Designing a minibinder against a bacterial acyltransferase

Target sequence: MTRDMFGSEPWLVTFGDNVYVAAGVQFITHDGATIVLRKRVPDLEWTAPITIGNDVFLGLRALILPGVRIGDGSIVGAGAVVTRDVPDNSVVGGSPARRISSTDEYLEKMKAKSLGLGHLSGAEKDARLRELFDDNRSDDGRQEG

Starting binder sequence: HRRISREALELAEEQLAQLYRWAEAQAERLSGGSSAITASDLYSIEVRFTDDGDPLFIVRPRQ

Predicted starting complex, target first:
């Protein structure tokens, strides 16, 4: 089964610099639900562009709806349904997506928790993670310094 | 002991193709339909696989 990342109007979606798109993200530029009301309003249509700024992360299976602008430096959580604009420097999540924090606040929280391994990959990173979590340290373990 | 499943590779191929078609649509829009600007002139699209084996796409404008 193919999941379409873009609809009929991919040209309505614009990206800035350094945009990270996780698997299953969809950009929806057309509101298909309007068809249900065309007996009442035969030409009813909502199609609108989507604009993604710079340094944005779009999490696994996020849905971005028509007319949404996602500001620079923002993070969209996995599975989020983004129905409204996301300001710069914002972390959003959920369905509908809501602001969780600023990206700067998220960075500060992550700096306090960081394992210092983000520059590593593959077997080297796995070995370091095993050292941290598979090690049978005594329950007295030495204090981390 | 598998690094990347066949399903993940197929998803990556499908979604990467969709990103290239998107880039082609951008090139066409920006060139007014001429062949002077191509998708590869405008964007670099990198595919990485996460530790969970899912594709991650990184889209950057070219210089």

All structures and binding outcomes here are computed predictions, not measurements.

Should L11W+L56Y+F57D+I58M go into the affinity-maturation round?

Result: No; it seems to undermine predicted binding severely, and no reliable complex emerges. The starting binder remains the reference, meaning the best design so far. In it, binder Phe57 sits in the second strand, pairing backbones with target Val21 and resting against it, while binder Leu56 and Ile58 lie on target Tyr20. A charged aspartate probably suits this greasy strand edge poorly, though the other strand edits or the bulky tryptophan at helix position 11 could share the blame.

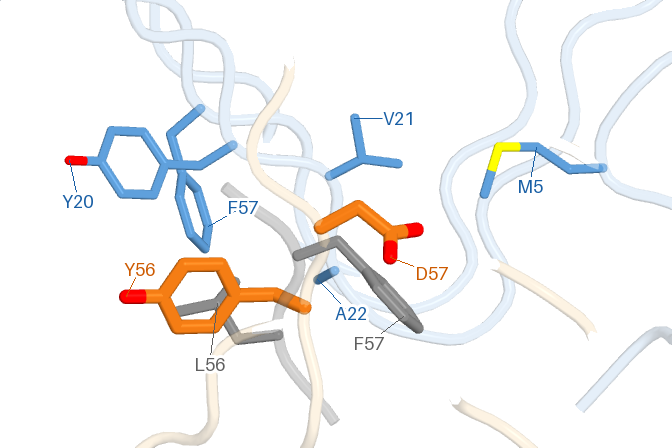
F57D and L56Y near target Tyr20, Val21 and Ala22, with old side chains gray, new ones orange and target residues blue. These views use one predicted model apiece and draw its polar contacts as dashes; a bond that most other predictions lack is treated as absent in the text.

Is binding to the target lower or higher after Q18H+L19A+D54W+P61G?

Result: Neither; predicted binding is essentially the same, and the reference stays. In the binder's first helix, His18 keeps glutamine's hydrogen bond to the target Met5 backbone but drops the one to target Arg3. Binder Ala19 gives up leucine's packing on target Met5 and Phe6, and binder Trp54 only grazes the target. New contacts, including backbone hydrogen bonds involving target Asp17 and Pro10, may offset the losses.

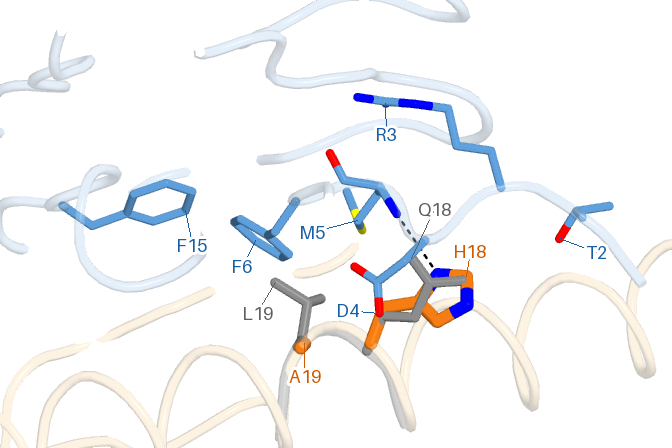
Q18H and L19A beside target Arg3, Asp4, Met5 and Phe6.

Should I expect E14H+L19I+A25Y+L56I to leave binding intact, or change it?

Result: Change it, for the worse, in the prediction, so the edits are dropped. Binder His14 loses glutamate's contact with target Thr2, while both isoleucines keep the partners their leucines had. Binder Tyr25 still touches target Trp11, but neighboring binder Gln26 loses its hydrogen bond to that residue's backbone. The larger ring may crowd this part of the helix.

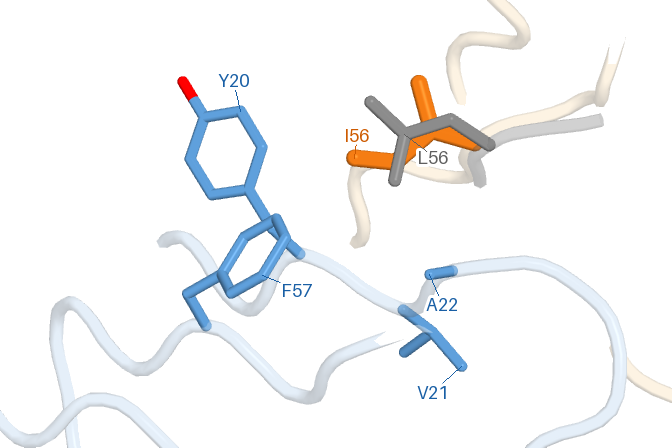
L56I beside target Tyr20, Val21, Ala22 and Phe57.

If the E14D+W22F+P55D+P61F variant were made, would it lose grip on the target?

Result: Yes, its predicted grip would loosen sharply, with no dependable binding mode, and the reference stands. Binder Trp22 normally reaches from the helix to target Phe6, Pro10 and Phe15 and hydrogen-bonds to the target Val13 backbone. Phenylalanine is smaller and lacks tryptophan's ring NH. That is a plausible cause, but the variant also replaces the binder prolines lying against target Ala23 and Asp17.

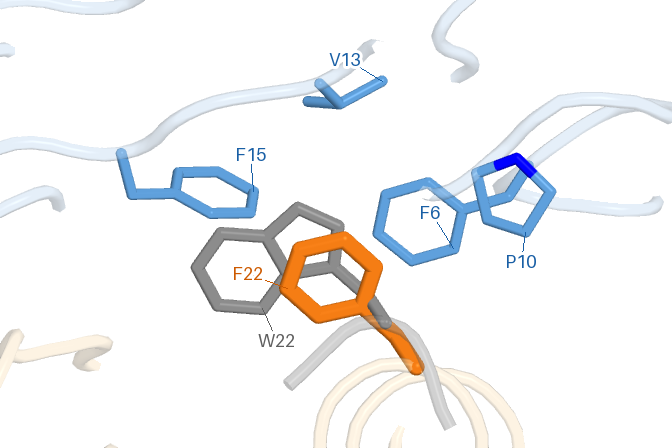
W22F among target Phe6, Pro10, Val13 and Phe15.

Should L19F+Q26V go into the affinity-maturation round?

Result: Yes; it seems to boost predicted binding, and this variant becomes the reference. Binder Phe19 keeps leucine's contacts with target Met5 and Phe6 and extends to target Phe15 and Val21, suggesting that the ring fills a hydrophobic patch more completely. Binder Val26 trades glutamine's hydrogen bonds to the backbone of target Trp11 and Val13 for nonpolar contact with Trp11. Either edit, or both, may supply the gain.

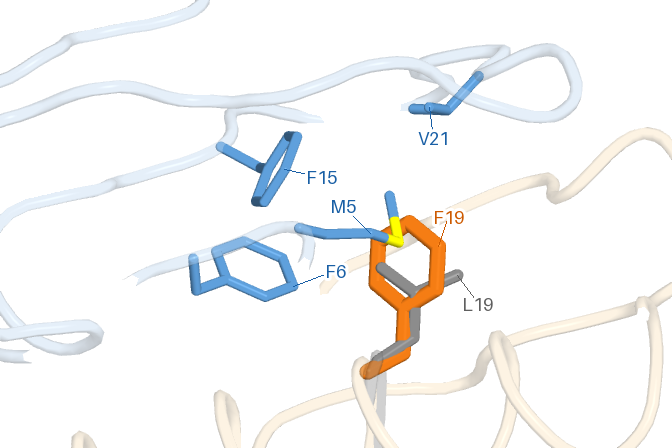
L19F among target Met5, Phe6, Phe15 and Val21.

Is binding lower or higher after H1S+E14D+Q18N+L56S?

Result: Much lower, as modelled, and nothing is kept. Binder Asn18 preserves glutamine's hydrogen bonds, but the shorter Asp14 loses the bond to target Thr2, and binder Ser1 leaves target Gly122. Binder Ser56 no longer covers target Tyr20 and only brushes Ala22. A small polar side chain probably cannot replace leucine on that surface.

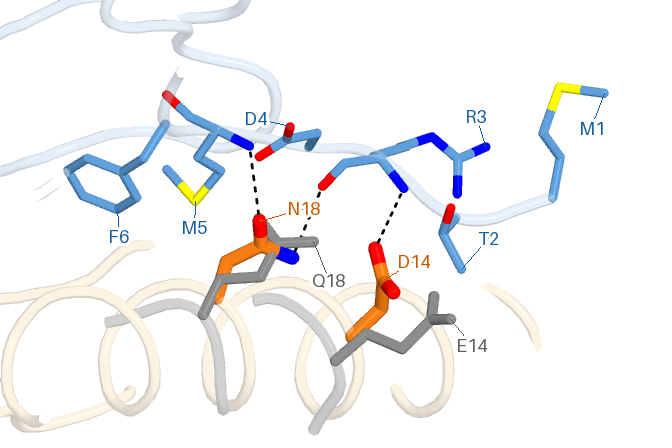
Q18N and E14D beside the target stretch from Met1 to Phe6.

Should I expect Q15F+W22I to leave binding intact, or change it?

Result: Change it, greatly for the worse; the prediction finds no convincing complex, so the reference holds. Phenylalanine cannot make the hydrogen bond from binder Gln15 to the target Gly24 backbone. Isoleucine offers neither the broad ring of binder Trp22 nor its hydrogen bonding to the backbone of target Pro10 and Val13. Hydrophobicity alone may be insufficient at position 22.

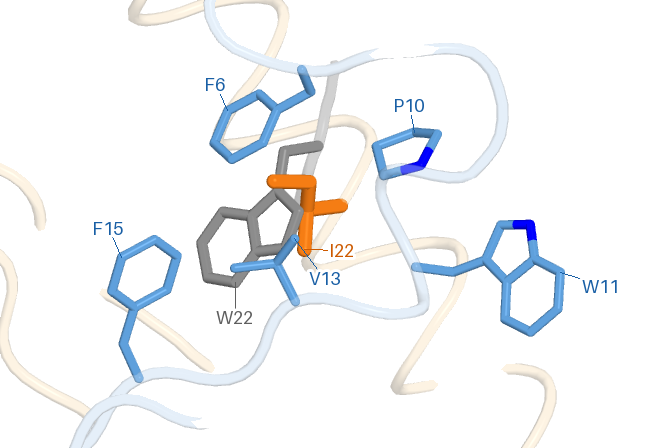
W22I near target Phe6, Pro10, Trp11, Val13 and Phe15.

If the Q18N+W22Y+D54A+L56K variant were made, would it lose grip?

Result: Yes, its computed grip would loosen greatly, leaving no trustworthy placement, and it is set aside. Tyrosine at binder position 22 is aromatic and can donate a hydrogen bond, but with a different geometry from tryptophan. Lysine also brings charge to where binder Leu56 covered target Tyr20 and Ala22. Every replacement of binder Trp22 so far has fared badly, though always alongside other edits.

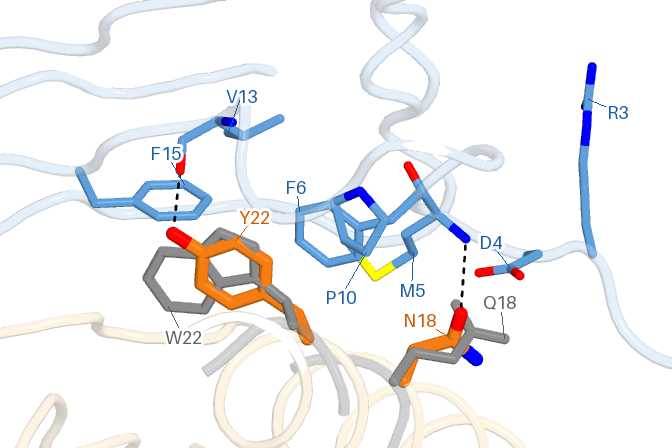
W22Y and Q18N near target Arg3, Met5, Phe6, Pro10, Val13 and Phe15.

Should P55I+F57Y go into the affinity-maturation round?

Result: No; it seems to weaken predicted binding, and the reference is unchanged. Both binder strand positions keep their backbone hydrogen bonds, and binder Tyr57 adds contact with target Ala22. However, binder Ile55 loses proline's packing on target Ala23, and binder Leu56 moves off target Tyr20 toward target Phe57. Side-chain fit appears to matter even when the strands stay paired.

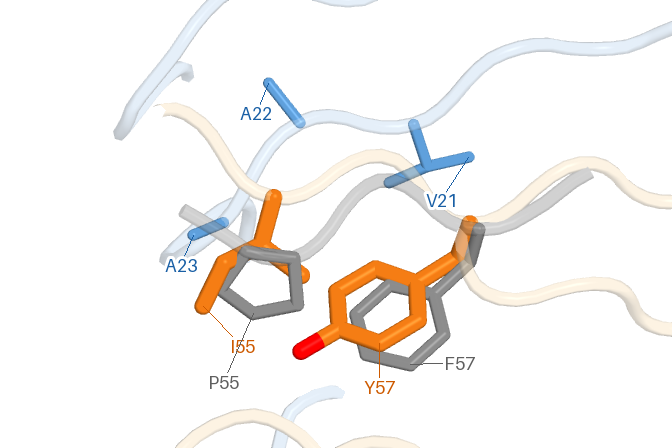
F57Y and P55I beside target Val21, Ala22 and Ala23.

Is binding lower or higher after Y43F+P55M?

Result: Far lower in the prediction, so neither edit is retained. Binder Met55 touches target Ala23 but loses the backbone hydrogen bond that proline made there. In the binder's first strand, Phe43 loses tyrosine's faint contact with target Phe15, and helix contacts with target Thr2 and Trp11 also lapse. Proline's rigid backbone may help hold the pairing strand in place.

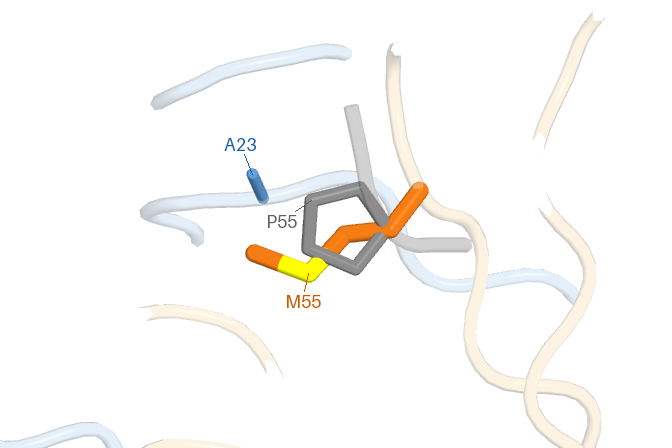
P55M beside target Ala23.

Should I expect R2P+Q15M+I58V+P61R to leave binding intact, or change it?

Result: Change it, for the better, by prediction; this variant is the new reference. Binder Met15 gives up the hydrogen bond to target Gly24 but lies against target Met5 and Ala23, nonpolar partners that suit it. Binder Arg61 adds hydrogen bonds involving target Phe15 and Asp17, and binder Tyr43 now engages target Phe15 too. Binder Val58 stays on target Tyr20, and binder Pro2 makes no lasting contact. Together these changes seem to outweigh some lost helix packing on target Trp11 and Phe15.

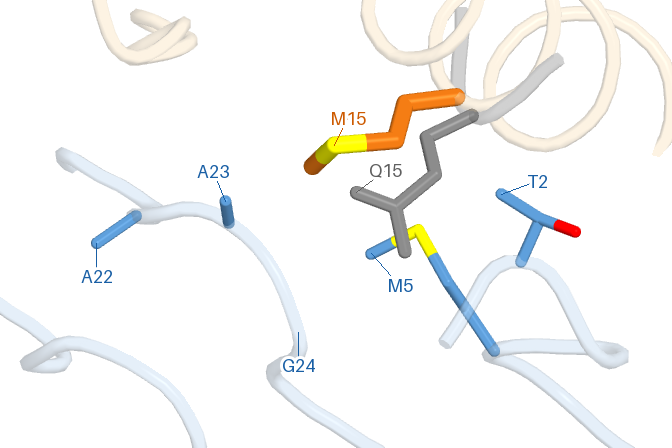
Q15M near target Met5, Ala22, Ala23 and Gly24.

If the A25S+F57V variant were made, would it lose grip?

Result: No, its predicted grip would tighten, and it takes over as the reference. Binder Ser25 keeps alanine's contact with target Pro10, touches target Trp11 and hydrogen-bonds to its backbone, as a small hydroxyl-bearing side chain can. Binder Val57, a good strand former, preserves the pairing with target Val21. Binder Phe19 and Val26 regain target Phe15 and Trp11 respectively, while binder Tyr43 disengages. The helix may be better seated, though neither edit is tested alone.

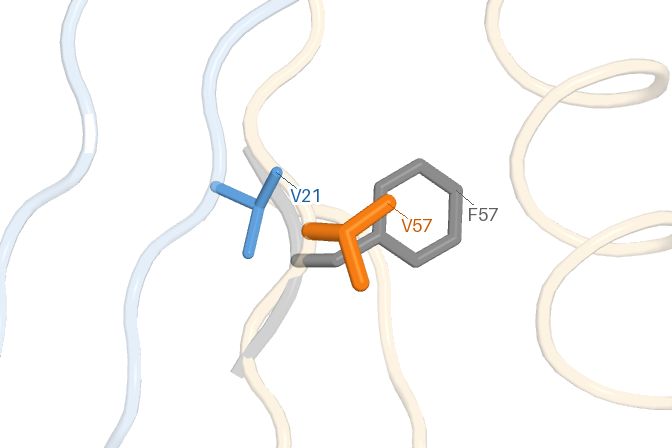
F57V beside target Val21.

Should A12G+R29V go into the affinity-maturation round?

Result: No; it seems to damage predicted binding badly, yielding no credible complex, and the reference remains. Binder Arg29 lays its long side chain on target Trp11, which valine may be too short to reach. Binder Ala12 makes no regular target contact, but glycine there could destabilize the helix.

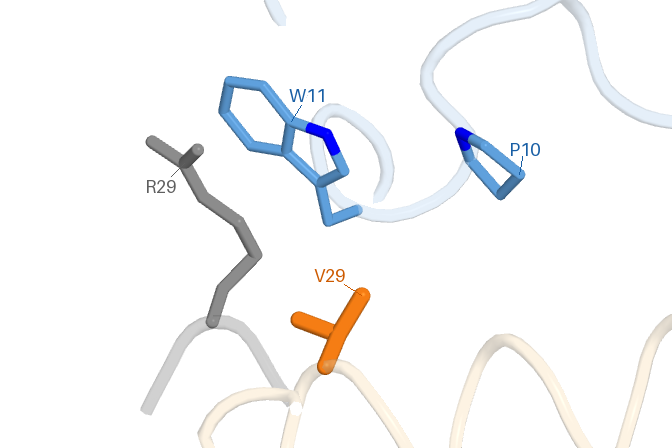
R29V near target Pro10 and Trp11, with the variant laid onto the earlier design's pose.

Is binding lower or higher after R3H+I45L?

Result: Neither; computed binding is about the same, and the edits are not adopted. His3, in a binder loop, merely skims target Gly122, and position 45 in the binder's first strand stays off the target. Binder Leu11 gains contact with target Ala23 while binder Leu56 loses target Tyr20 and Val21, with no clear net effect.

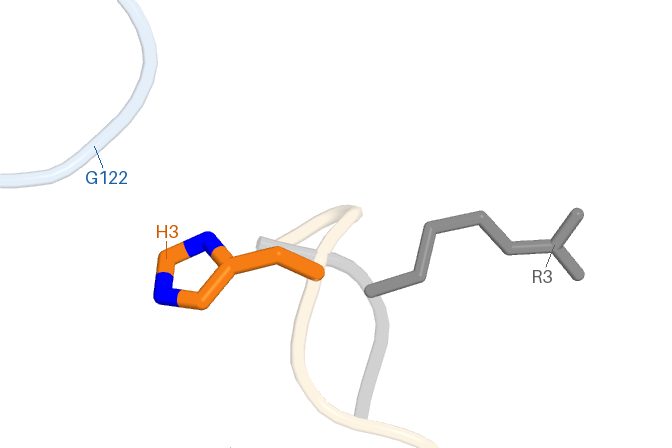
R3H near target Gly122.

Should I expect E28D+S34T to leave binding intact, or change it?

Result: Leave it intact, according to the prediction, so the reference continues. Neither binder helix position 28 nor loop position 34 holds a steady target contact before or after. Conservative edits at such sites presumably have little to disturb.

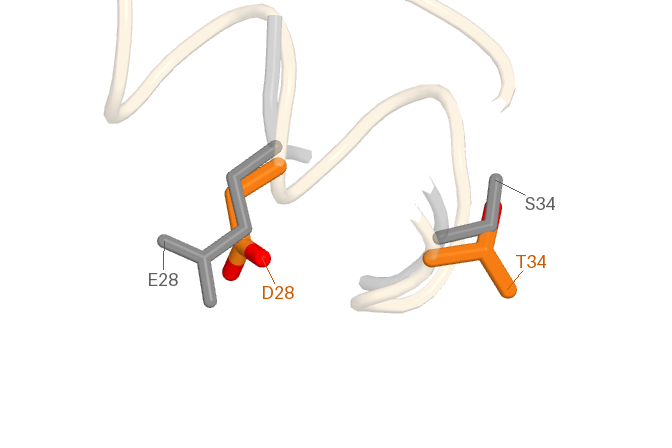
E28D and S34T, with no target residue close enough to be drawn.

If the H1E+D51F+V58L+R60M variant were made, would it lose grip?

Result: Yes, its modelled grip would loosen markedly, and it is discarded. Phenylalanine removes the salt bridge between binder loop residue Asp51 and target Lys125. The binder strand also slips by one residue: Leu58 now pairs with target Val21 and Met60 with target Asn18 and Val19, roles that belonged to binder Val57 and Val59. Binder Ser25 and Val26 lose their packing on target Trp11. The shifted pairing and the missing salt bridge could both contribute.

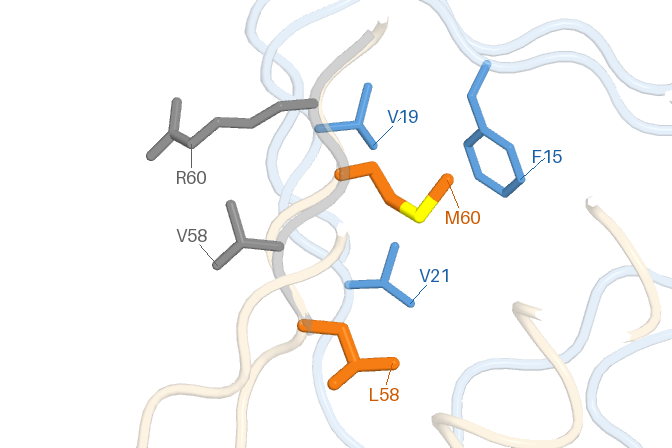
R60M and V58L near target Phe15, Val19 and Val21, with the old binder laid onto the new pose.

Should R29M+V58F go into the affinity-maturation round?

Result: No; it seems to undermine predicted binding heavily, with no reliable arrangement found, so the reference is kept. Methionine is long but lacks the positive charge of binder Arg29, which may favor the ring of target Trp11. Phenylalanine may also be too bulky where binder Val58 meets target Tyr20. The two effects cannot be separated.

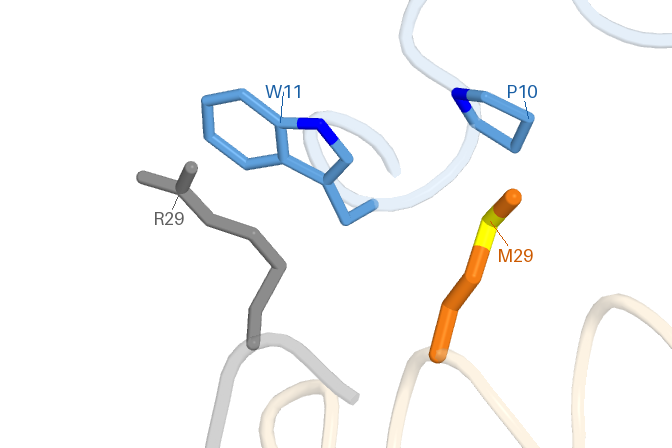
R29M near target Pro10 and Trp11, with the variant laid onto the earlier design's pose.

The best design overall carries R2P+Q15M+L19F+A25S+Q26V+F57V+I58V+P61R. It is predicted to bind far better than the starting binder, with a confidently modelled interface.

Final binder sequence: HPRISREALELAEEMLAQFYRWAESVAERLSGGSSAITASDLYSIEVRFTDDGDPLVVVRRRQ

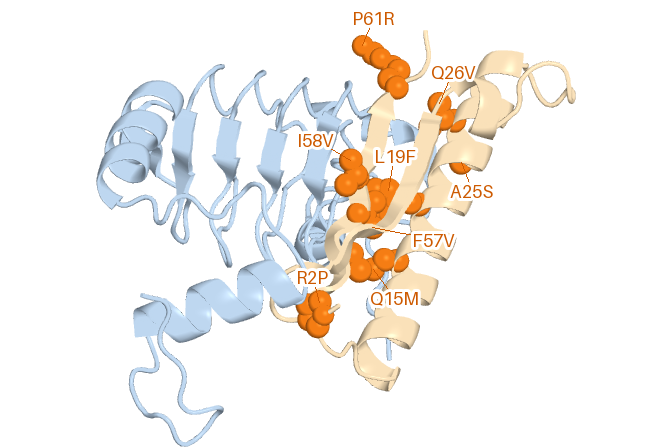
The whole final complex, with the target pale blue, the binder pale orange and side chains that differ from the start as orange spheres.

The predictions favor a binder that combines a well-packed helix with a paired strand, although combined edits leave individual contributions uncertain. On the helix, they favor Trp22 and Phe19 against the hydrophobic patch around target Phe6 and Phe15, Met15 against target Met5 and Ala23, and a hydrogen-bonding side chain such as Gln18 along the target backbone near Met5. Around target Trp11, they favor small polar Ser25, nonpolar Val26 and long, charged Arg29 on the binder.

On the strand, they favor binder Val57 and Val59 pairing with target Val21, Val19 and Asn18, and binder Leu56 and Val58 covering target Tyr20. Binder Arg60 and Arg61 meet polar target Asn18 and Asp17, and binder loop residue Asp51 complements target Lys125. The predictions argue against replacing binder Trp22, Arg29 or Pro55, putting polar or charged residues at position 56, enlarging position 58, or shifting the strand pairing.